# Changing a nanobody against a Streptomyces restriction endonuclease

Target, a restriction endonuclease from Streptomyces: MSATGFEQACAELLARDGFRRPKRVGGAGDLGVDITVRDDEERLLIVQCKQYQSPVGSGHVQKFNGTARPHHGADLPIMIALNGFTQPAIDFAQHHQLILMGRPELKRWAHGEHLYDVLGIQSTTR

Starting nanobody, numbered sequentially along the chain: DVQLVESGGGSVQAGGSLRLSCAASGKSLSDIGFGWFRQAPGKEREGVAAGNWKKRLIYYADSVKGRFTVSLDNAENTVYLQMNSLKPEDTALYYCAASRDRWKLFPSESGYDYWGQGTQVTVSS

Co-folded model of the target and the binder:
């Protein structure tokens, strides 16, 4: 599966879950964002997909942190790595409130669970 | 600064319910991140729920999802943790925590600036 195919699969799962106005934004001038979508409350999800054979290191997560909220204003900055993340990357993401999804989360998501259920979050519309 | 006071703990049989309260003073809970943590005897403290009222998103740990619900009473500046279908493994000292980081959504031990003294929950078989 190619990197572009992985991004497309993730975009399709976001659409299945009802996220609106999906936009694939990769390519030249890369600021670390592959997909943007909005939920029913207009919260902005910024998604970066990595199809590396080895776990994604903290350097990639640090770069994502520098763009997702400061530049794009993300409400939910999500990095997806098919083969997971190193422990330093996980520690960095937890400190900076970045969402990391590895293979276990991807399996649940691909099998039909809504992204928010996979992440353990619920929207409060009250 | 912020002071947090938990209440509502107690003993209950498995399958029962309890509601914990965390009253805050000093700052509005709607302007800061909040978290509920618990520590069972001999175990590390773990996050059970966390959230940010401005984002209107609440995180729940897998072990409590579907059974625990967080709510905010803005007028009383109090966060509640409604605990239903309680199990013996829910037995723990429960803590309320607050963070000056308005973006806080997921719990971490080092990410909270203010902590309550805790309230005991005991669930018997």
């Amino acid at each position: 599966m190619s990197a572009t195919g992985f991004e497309q699969a993730c975009a399709e799962l976001l659409a299945r879950d009802g996220f609106r106005r999906p936009k694939r934004v990769g390519g030249a001038g890369d600021l670390g964002v592959d997909i943007t979508v909005r939920d029913d409350e207009e919260r902005l999800l910024i998604v970066q997909c990595k199809q590396y054979q080895s776990p994604v290191g903290s350097g990639h997560v640090q770069k994502f942190n520098g763009t997702a909220r400061p530049h794009h204003g993300a409400d939910l900055p999500i990095m997806i790595a098919l083969n997971g993340f190193t422990q330093p990357a996980i520690d960095f993401a937890q400190h900076h409130q970045l969402i990391l999804m590895g293979r276990p989360e991807l399996k649940r998501w691909a099998h039909g669970e809504h992204l928010y259920d996979v992440l353990g979050i619920q929207s409060t519309t009250r | 600064d912020v002071q947090l006071v938990e209440s509502g703990g107690g003993s209950v049989q498995a399958g029962g319910s309890l509601r914990l309260s965390c009253a805050a003073s000093g700052k509005s809970l709607s302007d800061i991140g909040f978290g509920w943590f618990r520590q069972a005897p001999g175990k590390e403290r773990e996050g059970v729920a966390a959230g940010n009222w401005k984002k209107r998103l609440i995180y729940y740990a897998d072990s409590v999802k579907g059974r625990f619900t967080v709510s905010l009473d803005n007028a009383e500046n109090t966060v509640y943790l409604q605990m239903n279908s309680l199990k013996p493994e829910d037995t723990a000292l429960y803590y309320c925590a607050a963070s000056r980081d308005r973006w806080k959504l997921f719990p971490s031990e080092s990410g909270y600036d203010y902590w309550g003294q805790g309230t005991q929950v005991t669930v018997s078989s």

All structures and outcomes here are predictions from modeled interfaces, not measurements.

## Design 1: phenylalanine in place of Arg56, aspartate in place of Leu105

Binder Arg56, in CDR2, forms a salt bridge with target Glu41 and backbone hydrogen bonds with Arg43 and Thr124. Binder Leu105, in CDR3, rests against target Ile121 and hydrogen-bonds through its backbone to Gln97.

Predicted affinity is far lower than for the starting baseline, and no reliable pose emerges. Phenylalanine cannot form the salt bridge, and aspartate puts charge where a hydrophobic contact was; either could be responsible.

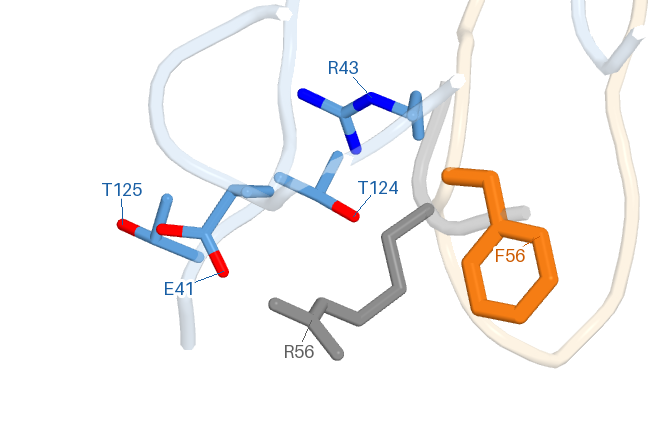
Phenylalanine in place of Arg56, overlaid on the baseline pose near Glu41, Arg43 and Thr124, with old side chain gray, new orange and target blue. Here and below, any dashes link polar atoms that lie close in one sampled model; the text counts only contacts that most of the models share.

## Design 2: histidine in place of Tyr59

The binder's Tyr59, in CDR2, lies against target Gly120.

This change alone lowers predicted affinity and leaves the pose uncertain. Glycine exposes the backbone, which a broad tyrosine ring may cover better than the smaller, more polar histidine.

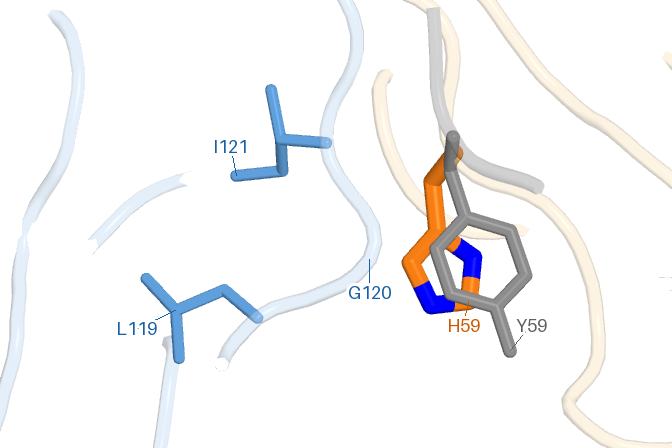
Histidine in place of Tyr59, near target Leu119, Gly120 and Ile121.

## Design 3: leucine in place of Arg56, tryptophan in place of Ile58

Beside the salt-bridging Arg56, binder Ile58 pairs its backbone with target Gln122 and touches Thr124.

Predicted affinity falls sharply, without a dependable pose. Leucine gives up the charge, while bulky tryptophan may disturb backbone pairing that isoleucine, a good strand former, supports.

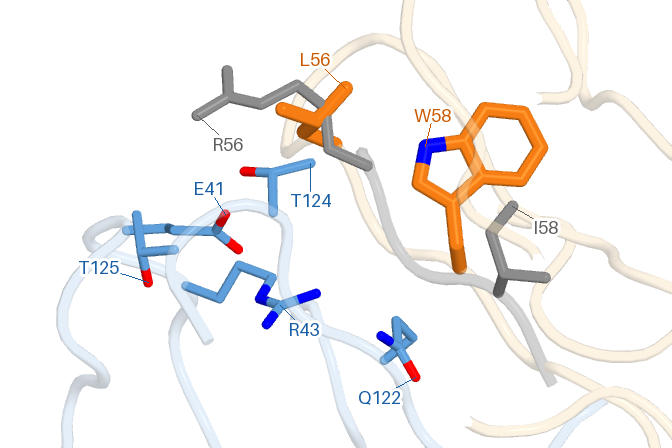
Leucine in place of Arg56 and tryptophan in place of Ile58, near target Glu41, Gln122 and Thr124.

## Design 4: phenylalanine in place of Lys55, aspartate in place of Arg56

Both binder residues, neighbors in CDR2, hydrogen-bond through their backbones to target Arg43.

The pair gives lower predicted affinity, and its placement is unresolved. Two positive charges disappear, and the aspartate could repel target Glu41, though it might suit the nearby Arg43.

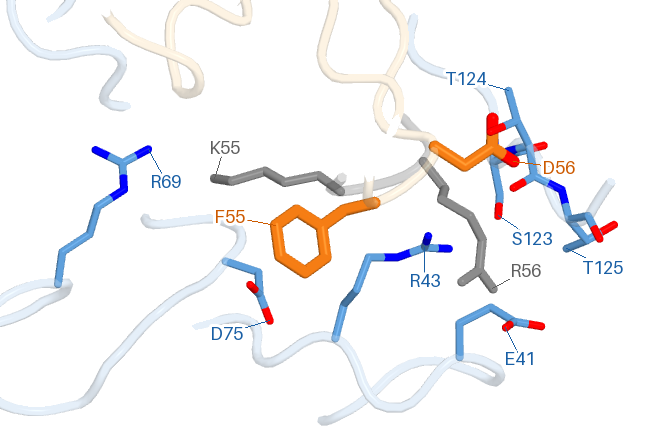
Phenylalanine in place of Lys55 and aspartate in place of Arg56, overlaid on the baseline pose near target Glu41, Arg43 and Asp75.

## Design 5: tyrosine in place of Arg56, valine in place of Asp101

Binder Arg56 reaches target Glu41 and Thr124, whereas Asp101, in CDR3, has no steady target contact.

Affinity is predicted to be much lower, with no trustworthy pose. Tyrosine can hydrogen-bond but cannot replace arginine's charge. The valine might also alter the shape of CDR3.

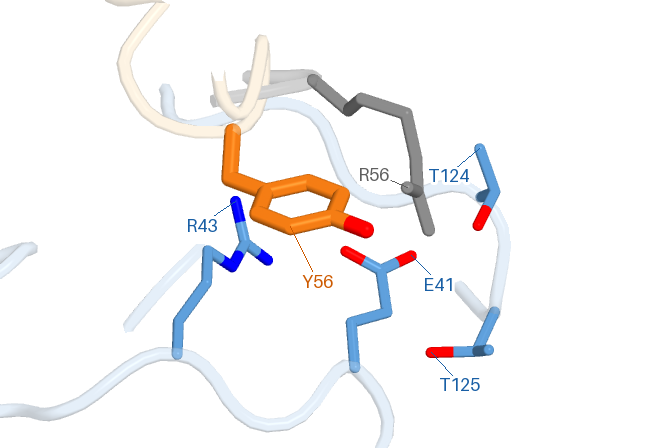
Tyrosine in place of Arg56, near target Glu41, Arg43 and Thr124.

## Design 6: tryptophan in place of Leu57, isoleucine in place of Leu105

Binder Leu57, in CDR2, nestles among target Arg43, Leu76, Ile121 and Ser123. Binder Leu105 shares the contact with Ile121.

A large drop in predicted affinity follows, and the binder finds no clear position. Both changes stay hydrophobic, so shape is the likelier problem: tryptophan is much larger, and isoleucine branches closer to the backbone.

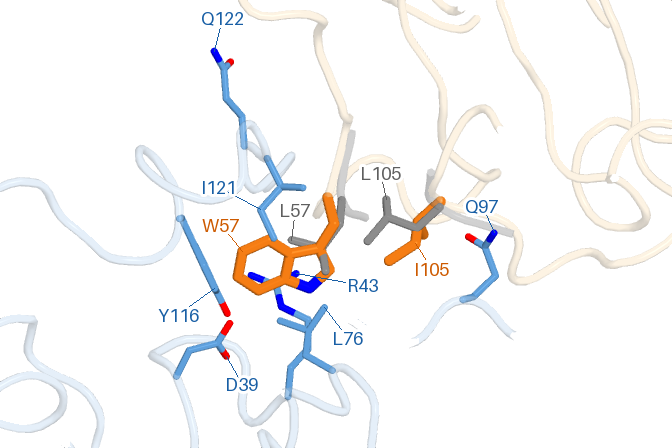
Tryptophan in place of Leu57 and isoleucine in place of Leu105, overlaid on the baseline pose near target Leu76, Gln97 and Ile121.

## Design 7: arginine in place of Lys55, alanine in place of Leu57

Binder Lys55 contacts target Arg43 through its backbone, while Leu57 fills the space by Leu76 and Ile121.

Predicted affinity is far lower and the pose is in doubt. Arginine preserves the charge, so a gap left by alanine is the more plausible cause, although neither change is tested alone.

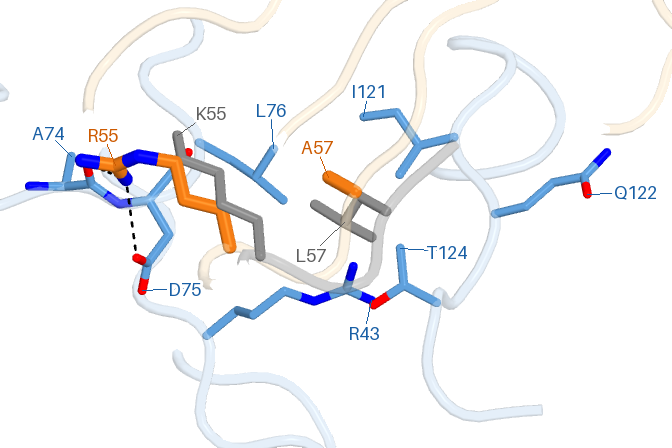
Arginine in place of Lys55 and alanine in place of Leu57, near target Arg43, Asp75, Leu76 and Ile121.

## Design 8: asparagine in place of Arg56, isoleucine in place of Pro107

Binder Arg56 pairs with target Glu41; Pro107, in CDR3, makes no consistent contact.

Here predicted affinity is much lower, with no settled arrangement. Like every earlier replacement for Arg56, asparagine lacks a positive charge. Removing proline may also loosen CDR3.

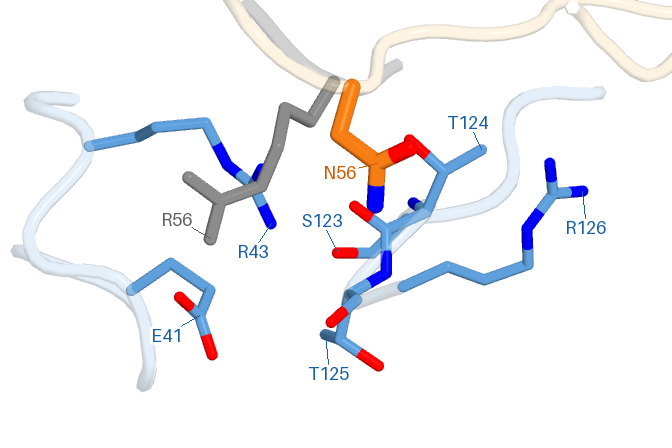
Asparagine in place of Arg56, overlaid on the baseline pose near target Glu41, Arg43 and Thr124.

## Design 9: tyrosine in place of Phe106

The binder's Phe106, in CDR3, presses against target Ile99 and Ile121, and its backbone hydrogen-bonds to Gln97.

One added hydroxyl is enough to lower predicted affinity. The model offers no firm pose, but the two isoleucines probably leave a polar group without room or a partner.

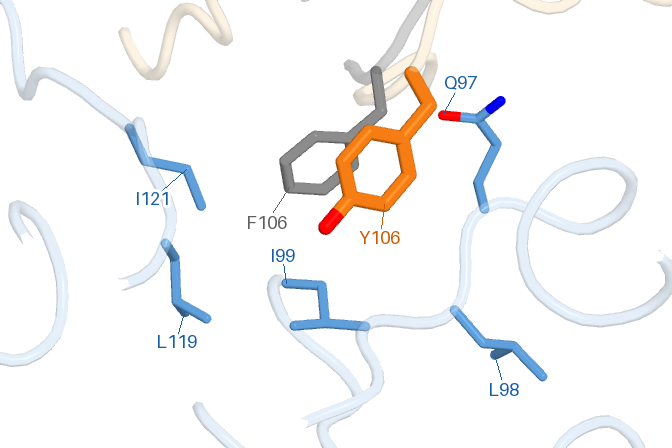
Tyrosine in place of Phe106, near target Gln97, Ile99 and Ile121.

## Design 10: aspartate in place of Tyr59, leucine in place of Phe106

These binder rings cover neighboring target surfaces, Tyr59 at Gly120 and Phe106 at Ile99 and Ile121.

Predicted affinity drops steeply, and the docking is unreliable. Both replacements are smaller and one is charged, so lost packing at either site could explain it.

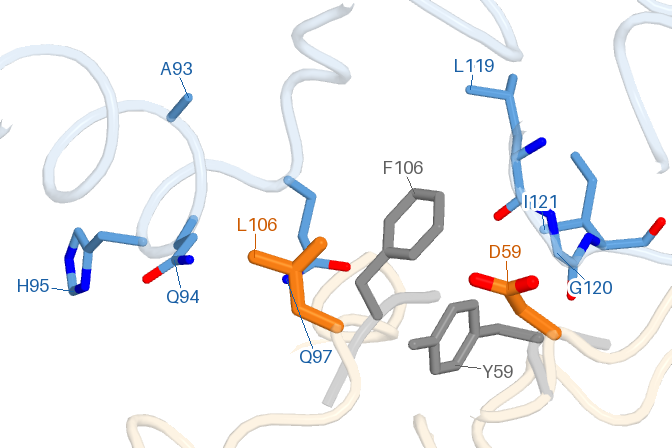
Aspartate in place of Tyr59 and leucine in place of Phe106, overlaid on the baseline pose near target Gln97, Gly120 and Ile121.

## Design 11: valine in place of Tyr59, glycine in place of Asp101

Of these binder residues, only Tyr59 steadily touches the target, at Gly120.

The result is far lower predicted affinity and an ill-defined complex. Valine, like histidine and aspartate, may cover too little of the target backbone, while glycine could make CDR3 too flexible.

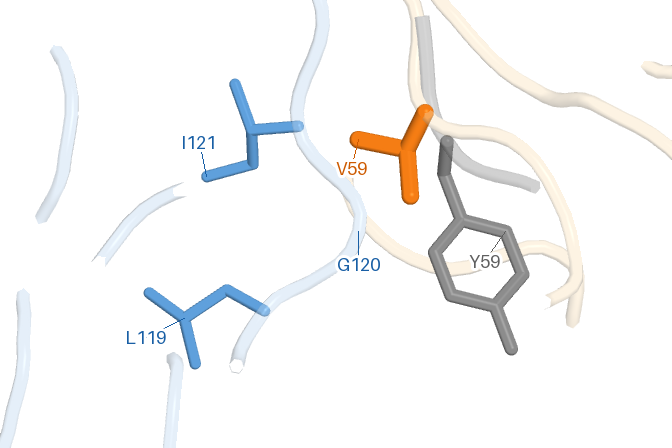
Valine in place of Tyr59, near target Leu119, Gly120 and Ile121.

## Design 12: tyrosine in place of Ile58, alanine in place of Phe106

Binder Ile58 runs alongside target Gln122 and Thr124, and Phe106 covers Ile99 and Ile121.

Predicted affinity is much lower, with no convincing pose. Alanine removes the whole ring from a hydrophobic patch, and tyrosine may crowd the paired backbones; their effects cannot be separated.

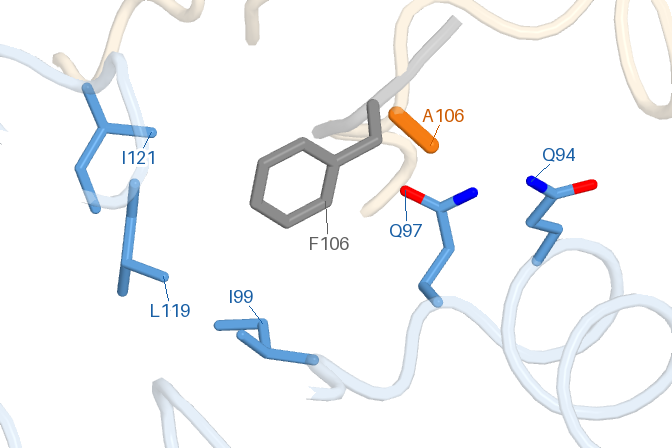
Alanine in place of Phe106, overlaid on the baseline pose near target Gln97, Ile99 and Ile121.

## Design 13: methionine in place of Leu57

Binder Leu57 sits among target Arg43, Leu76, Ile121 and Ser123.

Even this conservative change gives lower predicted affinity and an uncertain pose. Together with the tryptophan and alanine designs, it suggests that the site prefers leucine's compact, branched shape over hydrophobicity alone.

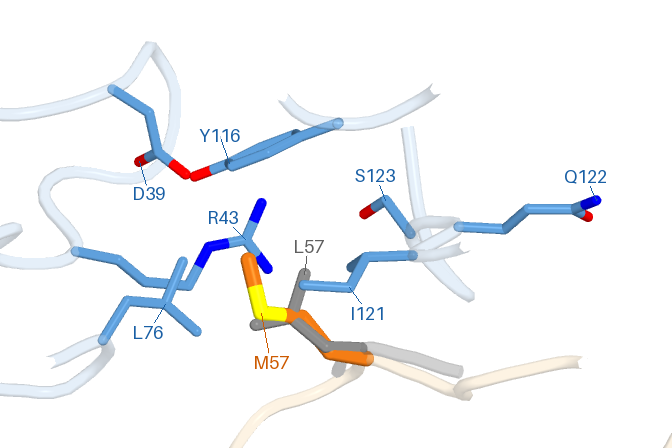
Methionine in place of Leu57, near target Arg43, Leu76, Ile121 and Ser123.

## Design 14: asparagine in place of Trp103

The binder's Trp103, in CDR3, leans against Arg69 on a target helix.

Predicted affinity is far higher, and this design becomes the baseline. Asn103 keeps the contact with Arg69 and adds a hydrogen bond to it, although binder Arg56 loses one hydrogen bond to the backbone of target Thr124. A small amide that accepts hydrogen bonds probably suits the arginine better than a bulky ring does.

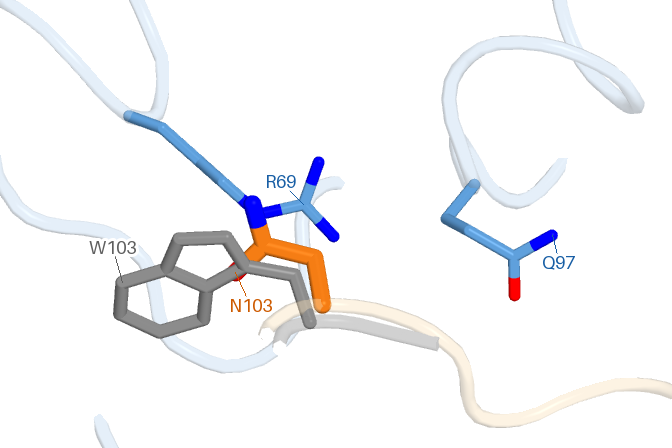
Asparagine in place of Trp103, near target Arg69 and Gln97.

## Design 15: histidine in place of Lys54, tryptophan in place of Phe106

Binder Lys54, in CDR2, has no lasting target contact, while Phe106 occupies the patch at target Ile99.

Against the new baseline, predicted affinity is far lower and the pose is unclear. With larger, smaller and more polar replacements all faring poorly, phenylalanine seems closely matched to this patch, though the histidine may contribute here.

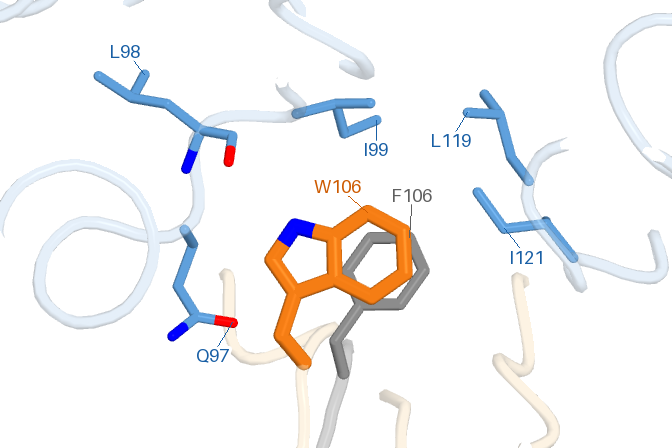
Tryptophan in place of Phe106, near target Gln97, Ile99 and Ile121.

## Design 16: asparagine in place of Ile58, tryptophan in place of Asn103

Binder Ile58 pairs with the backbone of target Gln122, and Asn103 hydrogen-bonds to target Arg69.

Predicted affinity falls a long way, leaving no credible pose. Restoring tryptophan undoes the change from design 14, which probably explains at least part of the loss. Asparagine at 58 may also support strand pairing poorly.

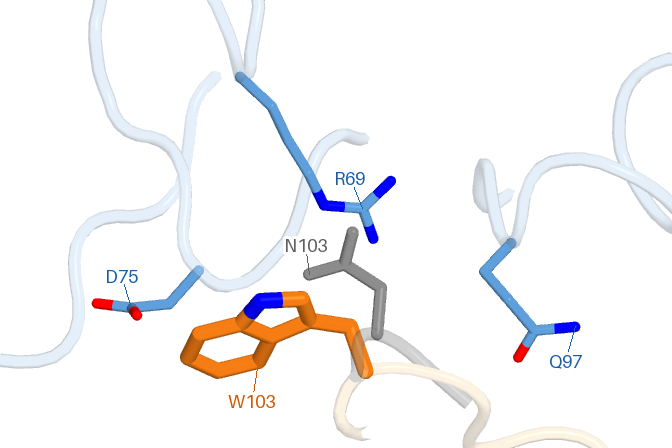
Tryptophan in place of Asn103, overlaid on the baseline pose near target Arg69, Asp75 and Gln97.

## Design 17: isoleucine in place of Lys104, valine in place of Ser108

In the binder's CDR3, Lys104 touches target Gln97, while Ser108 has no steady contact.

Predicted affinity is higher, and both changes are kept. Ile104 still meets Gln97, and Val108 reaches Gln94 on a target helix. Binder Leu105 gains contacts with target Leu76 and Ile99, and Leu57 with Ser123. Binder Trp53 and Tyr59 lose contacts with target Thr124 and Ile121, respectively, and binder Lys55 no longer sits near the like-charged Arg69. The branched side chains may seat CDR3 more snugly, but neither can be credited alone.

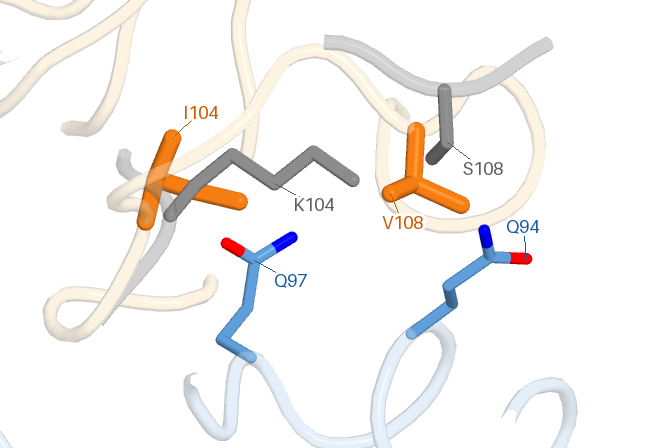
Isoleucine in place of Lys104 and valine in place of Ser108, near target Gln94 and Gln97.

## The final design

Design 17 is the best overall, carrying Asn103, Ile104 and Val108: DVQLVESGGGSVQAGGSLRLSCAASGKSLSDIGFGWFRQAPGKEREGVAAGNWKKRLIYYADSVKGRFTVSLDNAENTVYLQMNSLKPEDTALYYCAASRDRNILFPVESGYDYWGQGTQVTVSS

Its predicted affinity is far higher than the starting nanobody's, and its modeled interface is moderately confident. Here binder Lys55 forms a salt bridge with target Asp75. Asn103 still touches target Arg69 but no longer shows the hydrogen bond, so that bond may not be the whole explanation for its benefit.

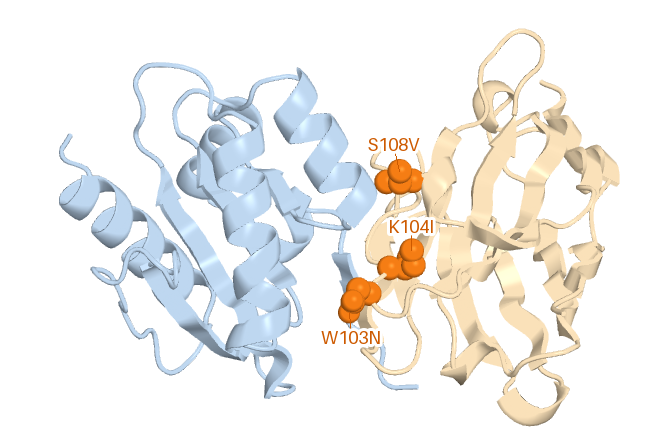
The final complex, with target pale blue, binder pale orange and changed side chains as orange spheres.

## What this target wants from a binder

The predictions favor keeping binder residues 56, 58 and 60 paired with the target backbone from Gly120 to Thr124. They support leucine at 57 against target Leu76 and Ile121, and tyrosine at 59 over Gly120. Arginine at 56, facing Glu41, and isoleucine at 58 also look worth keeping, although neither is changed alone.

In CDR3, the predictions favor leucine at 105 and phenylalanine at 106 against the hydrophobic surface around target Ile99, with their backbones bonded to Gln97. They prefer small, polar asparagine at 103 beside Arg69 and, as a pair, branched hydrophobic residues at 104 and 108 beside Gln97 and Gln94.

They argue against removing the charge at 56, reshaping 57, shrinking 59, resizing or adding polarity to 106, and returning tryptophan to 103.